How does a small protein grip a surface where oily side chains lie among charged ones? Covering the oily parts can pay off, but burying a charge without a partner is costly. Here a 91-residue helical minibinder faces that problem on a LysR substrate-binding domain-containing protein from Fructilactobacillus sanfranciscensis. Every complex is a computer model, and every binding outcome is a prediction drawn from it, with nothing measured.

Target: MRLVENGDAELGILNQDAAPDCDCEFLKEQTLRAVLPKSYPFSSDLNALNLAELTKYPYILLEEGLHSESLSQFKSAGLKPHIKMRLHDSFSTLLMVEQGLGYTIMPVDQTLDDHHQIRILPTSPIITRKIGILSKNEILMTSAAEKFKKFVKKHAQELN

Starting binder: MERRVRELIEQESALLVKLQIAFLREIREEEGERMSKEEIERLIRETLQMLEAFYRANYRNAPPEIRRVAERIQQEQLEEYKRQYRGIFFG

This is the structural model for those sequences.
């Protein structure tokens, strides 16, 4: 999920909690999942990863704004992750995990089934973030942008 | 592995096209026979502009290698988008 910076962009789909100053309308909750090297010694039958178990490994923090739901959950549980590096783009982050440099927690679909070098599991407790839609300047929006915003709000729960 | 990154970019880029096409189909169903040719052309132009803006924003801060791959994939997805909206409105 990317923040749409204002140049000519009329709409943005973003993490609502990372942009508290915006007139952002709620769309849906998005689940974050642990992404880790397959070499990590977790049972193949495991359905979720306890956050406490992850603190034993180097954490590759994906920063996508002012707020990190994963860091908030670690803090709420009284846990201190070992942050090895901070990255700002999901693809570089996935490459580092694939190379075995650590794990991350990010919004990724479990059906992204590349069994090559990574494993994707939900966390325990479940980590979610709120996704919203932002109109930068409603007065200057094109007719298509206004209609598209209404369409996205109408179908937020139905669109995959 | 560059293949994995390409697959992820393709999935994200294609999702935006799917969303925009679903939007256009709904507009066609609800308003299409009452829309003039000029209104259809404006809708198409404005939605293309939105898609391009989303693509620019998605990879603005990515490393140059990833941006180049993304730009290539996005051009392919833009052509697919054009093929699909032509089918929706022009037959």
């Amino acid at each position: 999920m990317r923040l749409v910076e204002n140049g000519d962009a009329e709409l943005g789909i973003l993490n609502q909690d990372a942009a508290p100053d915006c007139d952002c309308e709620f769309l849906k909750e998005q689940t974050l999942r642990a992404v880790l090297p397959k070499s990590y010694p977790f049972s193949s039958d495991l359905n979720a990863l306890n956050l406490a178990e992850l603190t034993k490994y180097p954490y590759i923090l994906l920063e996508e704004g002012l707020h990190s739901e994963s860091l908030s959950q670690f803090k709420s549980a009284g846990l201190k992750p070992h942050i090895k590096m901070r990255l700002h783009d999901s693809f570089s982050t996935l490459l580092m995990v694939e190379q075995g440099l650590g794990y991350t927690i990010m919004p990724v679909d479990q059906t992204l089934d590349d069994h090559h070098q990574i494993r994707i599991l939900p966390t325990s407790p479940i980590i979610t973030r709120k996704i919203g839609i932002l109109s930068k300047n409603e007065i200057l929006m094109t007719s298509a942008a206004e209609k598209f915003k209404k369409f996205v709000k109408k179908h937020a729960q139905e669109l995959n | 592995m560059e293949r994995r990154v390409r697959e992820l970019i393709e999935q994200e880029s294609a999702l935006l096209v799917k969303l925009q096409i679903a939007f256009l189909r709904e507009i066609r169903e609800e308003e299409g026979e009452r829309m003039s040719k000029e209104e259809i052309e404006r809708l198409i132009r404005e939605t293309l502009q939105m898609l391009e803006a989303f693509y620019r924003a998605n990879y603005r801060n990515a490393p140059p290698e990833i941006r180049r791959v993304a730009e290539r994939i996005q051009q392919e997805q833009l052509e697919e988008y054009k093929r699909q909206y032509r089918g929706i409105f022009f037959g």

Each mutant adds its substitutions to the best design so far and is compared with that design.

## E30M+A53L

Would dropping E30M+A53L mean missing a better binder?

Prediction: No, binding declines. The binder's E30 forms a salt bridge with target K154, which uncharged methionine cannot keep. On the second helix, A53 rests against target A9, whereas the larger leucine meets D8. The lost charge pair or a poorly placed leucine could each be responsible.

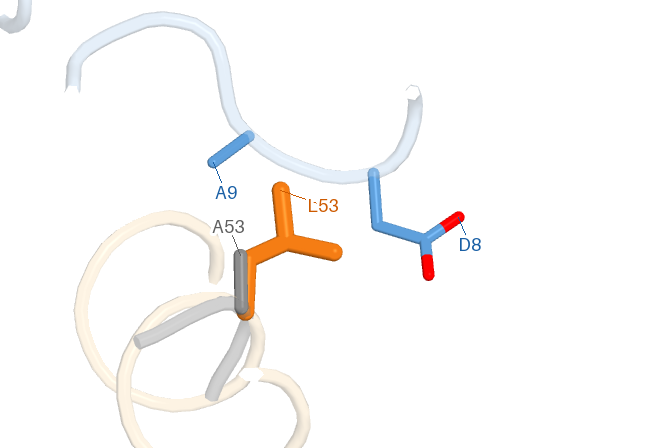
A53L near target D8 and A9, with the old side chain gray, the new one orange and target residues blue. In every panel, a dashed line is a polar contact in that particular model; the text follows the consensus of the predictions, so the two can differ.

## R4K+F23L+E26A

Does R4K+F23L+E26A damage binding?

Prediction: It does, severely, and the model cannot place the binder reliably. All the replaced residues belong to the first helix. R4 pairs with target E98 and D114, F23 lies against target K147, F148 and F151, and E26 reaches target F151, K154 and H155. With so much disturbed, no single substitution can be blamed.

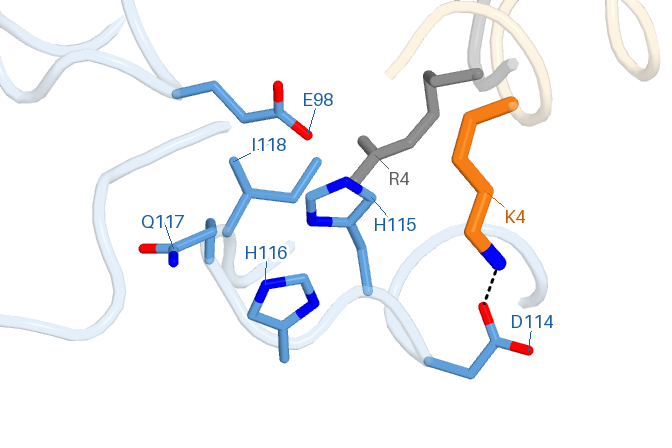
R4K with target E98, D114 and neighboring residues.

## R3S

Where does R3S rank against the best design so far?

Prediction: About level. Neither arginine nor serine holds a steady target contact from this spot near the binder's N-terminus, which probably explains the tolerance.

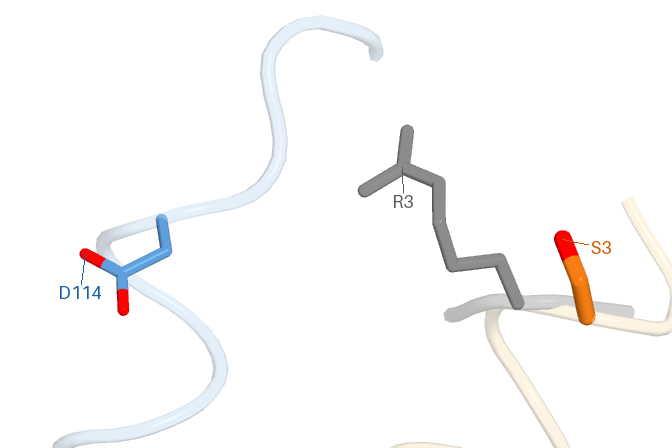
R3S beside target D114.

## R4Q+E26P+M50F

Does R4Q+E26P+M50F strengthen the binder's hold?

Prediction: No, it becomes far weaker, with no dependable docked structure. Glutamine removes the charge behind R4's salt bridges, and proline tends to disrupt helices. Phenylalanine puts a rigid ring where flexible M50 fits against target A144, A145 and F148. Any of these could contribute.

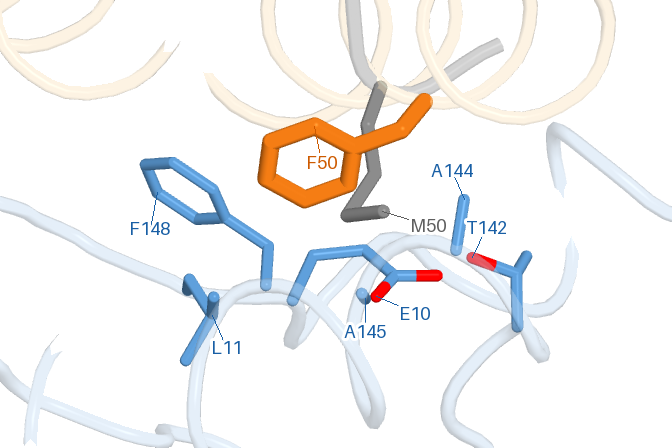
M50F among target residues including A144, A145 and F148.

## L43Y+A57R

Is L43Y+A57R a gain, a loss or neutral?

Prediction: A large loss, leaving the binder's placement uncertain. On the second helix, L43 touches target A144 and A57 touches target V4. Both replacements are bigger and more polar, so they may fit these nonpolar contacts poorly, though neither is tested alone.

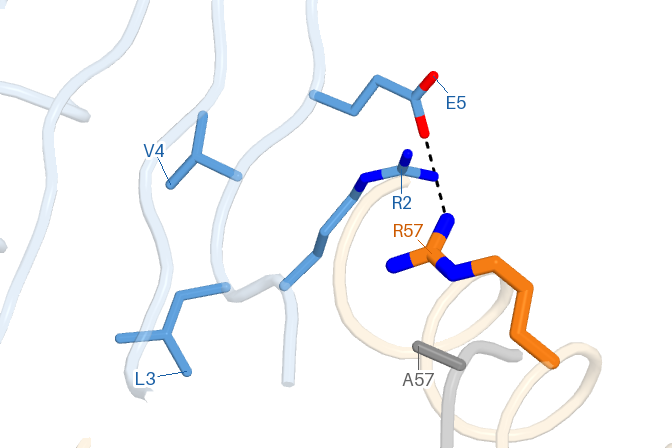
A57R near target R2, L3, V4 and E5.

## R45E+Q49R+A57E

Would setting aside R45E+Q49R+A57E cost us a better binder?

Prediction: Yes, it binds better. Binder positions 45 and 49 have no steady target contact before or after. Position 57 gives up target V4 and brings its new negative charge close to target E5, normally an unfavorable pairing. Elsewhere, binder E2 settles against target L95 and E98, while R4 loses its salt bridge to E98. These contacts do not readily explain the gain. All three substitutions carry forward.

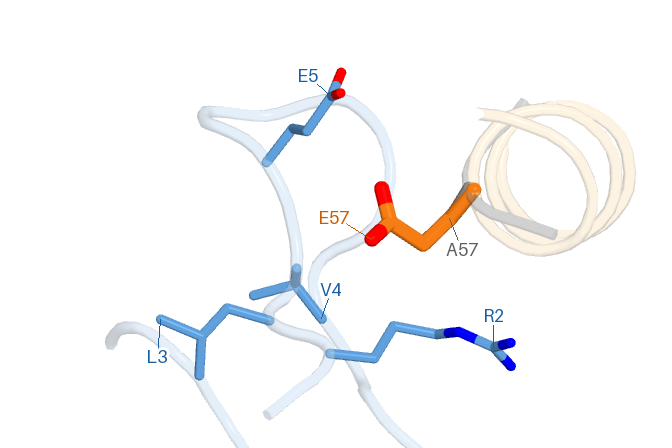
A57E near target R2, L3, V4 and E5.

## E2A+L15F+F23I

Does binding suffer with E2A+L15F+F23I?

Prediction: Yes, badly, and no convincing complex emerges. Alanine trims away the side chain with which E2 meets target L95 and E98. L15, which has no steady target contact, gains bulk. Isoleucine replaces the flat F23 ring beside target F148 and F151 with a branched shape. Their separate effects remain unknown.

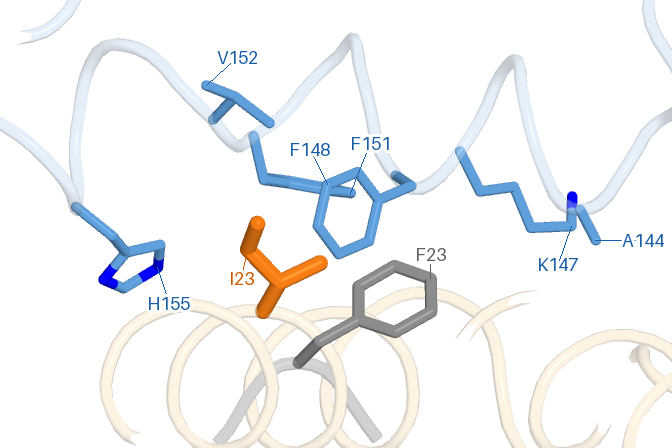
F23I among target residues including K147, F148 and F151.

## E12D

Does E12D rank above or below the best design so far?

Prediction: Below. The binder's E12 only grazes target F91, and the shorter aspartate has no steady contact. That small change hardly explains the decline. Aspartate is also less comfortable in helices, so it may unsettle the first one.

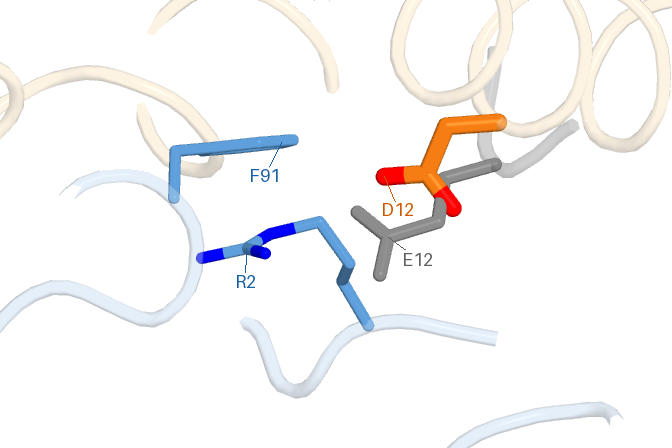
E12D with target R2 and F91.

## L19I+R49Y+A62H

Does L19I+R49Y+A62H tighten the grip?

Prediction: No, binding stays roughly where it was. Isoleucine keeps L19's contact with target L159 and adds F148. Tyrosine at the previously unengaged position 49 brushes target D8. In a binder loop, histidine leans on target D89 and F91, where A62 scarcely reached D89. Binder R4 meanwhile loses packing against target L112 and D114, so gains and losses may cancel.

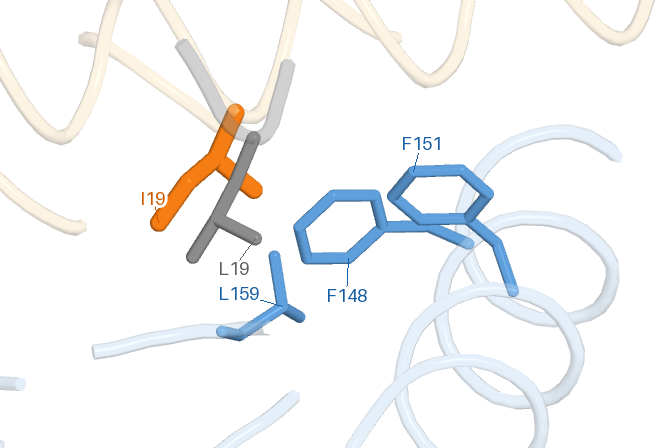
L19I beside target F148, F151 and L159.

## F23M

Should F23M be labeled a gain, a loss or neutral?

Prediction: A loss. Methionine touches the same target residues as phenylalanine: K147, F148 and F151. A flexible chain probably fits this aromatic patch less well than a broad, rigid ring, even with the same neighbors.

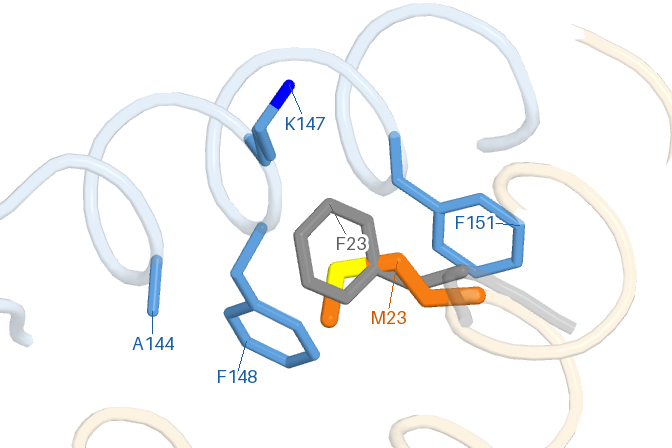
F23M with target A144, K147, F148 and F151.

## R4L+N58R

If we discard R4L+N58R, do we miss a better binder?

Prediction: Yes, it binds far better. Binder R4 lies along target L94, L112 and I118, with a salt bridge to D114. Leucine surrenders that bridge and nestles against target L94, L95, L112 and H116, a largely oily setting that plausibly suits it better.

At the end of the second helix, position 58 trades a hydrogen bond to target R2 for a salt bridge to target E64, despite approaching the positive target R129. Either substitution could drive the gain, and both carry forward.

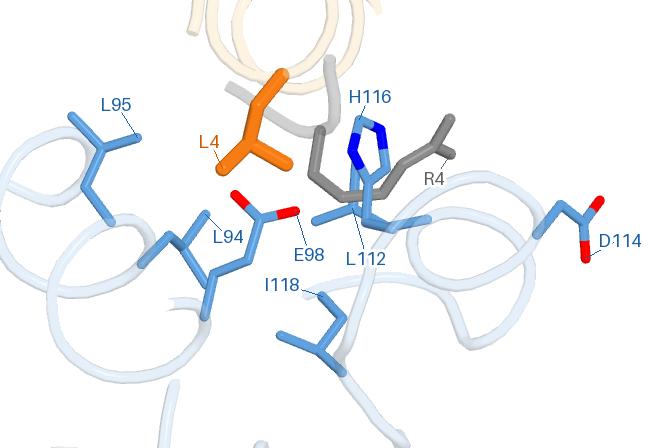
R4L among target residues including L94, L95, L112, D114 and H116.

## R3S+V5L+A53G

Does R3S+V5L+A53G harm binding?

Prediction: No, binding holds steady. Binder R3 now rests on target H116, which serine only skims. Leucine preserves V5's contact with target F91. Glycine gives up A53's contact with target A9 and just reaches E10. The weakened contacts seem dispensable in this combination, and nothing carries forward.

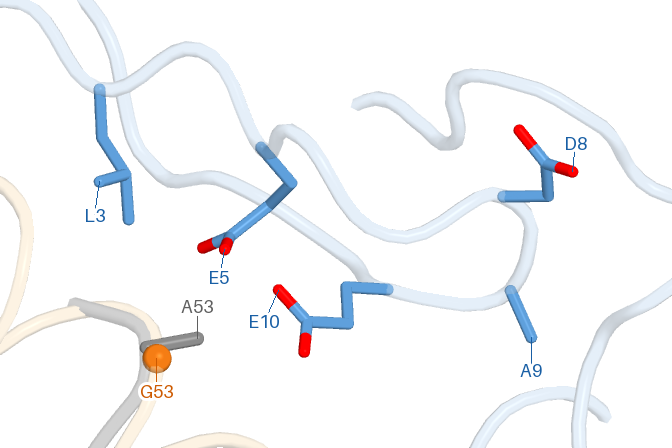
A53G near target residues including A9 and E10.

## F23Q

How does F23Q compare with the best design so far?

Prediction: It falls far below. Glutamine still touches target F148 and F151, and hydrogen bonds to the backbone of target K147. That bond apparently cannot repay the cost of swapping a ring for a polar amide in an aromatic patch. This fits the smaller decline with nonpolar methionine.

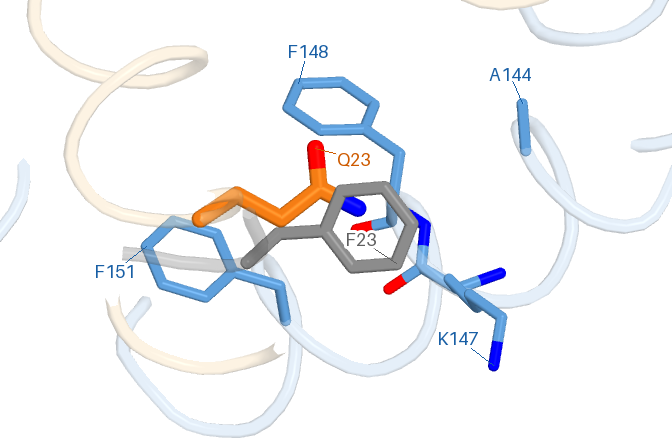
F23Q with target A144, K147, F148 and F151.

## V5L

Does V5L alone strengthen binding?

Prediction: No, binding is about unchanged. Valine and leucine both sit against target F91. Binder L4 picks up that same ring while binder I9 loses it, suggesting that the extra carbon merely reshuffles the packing.

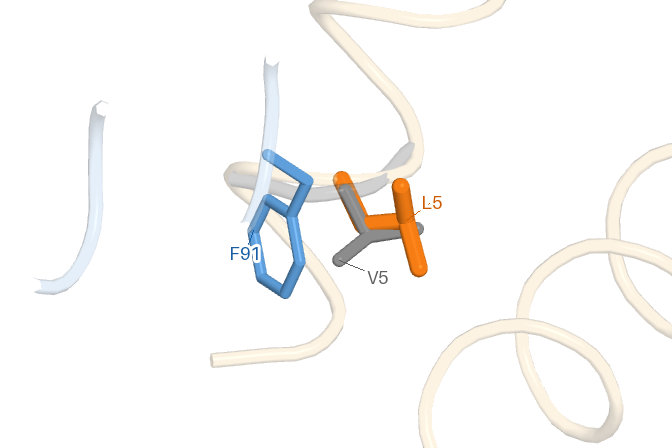
V5L beside target F91.

## Y59T

Is Y59T a gain, a loss or neutral?

Prediction: A gain. Tyrosine and threonine both contact target F91 from the end of the second helix. The smaller residue may let the binder settle more closely, since binder E12 gains a hydrogen bond to target S90 and binder L4 reaches target E98. That E12 bond also appears with neutral V5L, however, so it is an incomplete explanation. Y59T is kept.

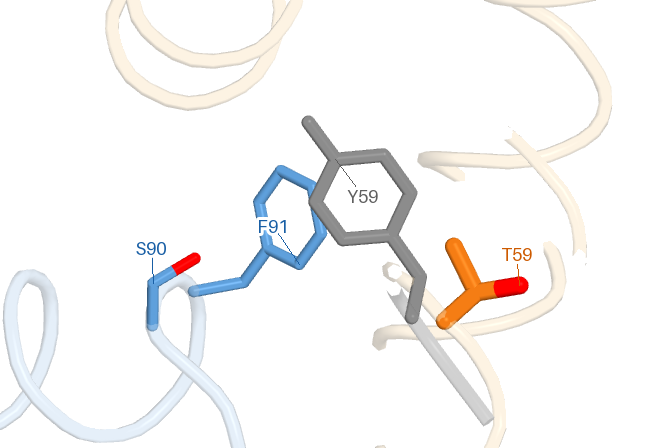
Y59T beside target S90 and F91.

## What this target wants

The best design overall carries R4L+R45E+Q49R+A57E+N58R+Y59T and is predicted to bind far better than the start, with a confidently modeled interface.

Final binder: MERLVRELIEQESALLVKLQIAFLREIREEEGERMSKEEIERLIEETLRMLEAFYRERTRNAPPEIRRVAERIQQEQLEEYKRQYRGIFFG

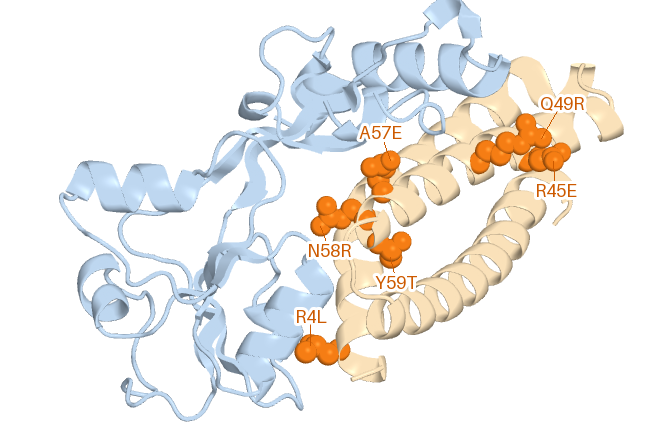
The final complex, with the target pale blue, the binder pale orange and side chains that differ from the start shown as orange spheres.

The predictions favor covering two hydrophobic patches. Around target F91, L94, L95 and L112, they favor aliphatic side chains at binder positions 4, 5, 8, 9 and 66, with compact threonine preferred over tyrosine at 59. Position 5 accepts valine or leucine. Around target F148 and F151, they favor phenylalanine at 23, supported by the nonpolar L16, L19 and M50.

Polar contacts border these patches in the final model: binder R58 pairs with target E64, binder E31 with target K147, and binder E26 with target H155. The gain from leucine at 4 and arginine at 58 is predicted only for the pair, while position 3 tolerates either arginine or serine.

The clearest changes to avoid are methionine or, especially, glutamine at 23, and aspartate at 12. Proline at 26 and bulkier residues at 43 and 50 deserve caution, though they appear only in combinations. Overall, the models favor side chains that match the shape and polarity of their surroundings, and an added contact alone does not promise a predicted gain.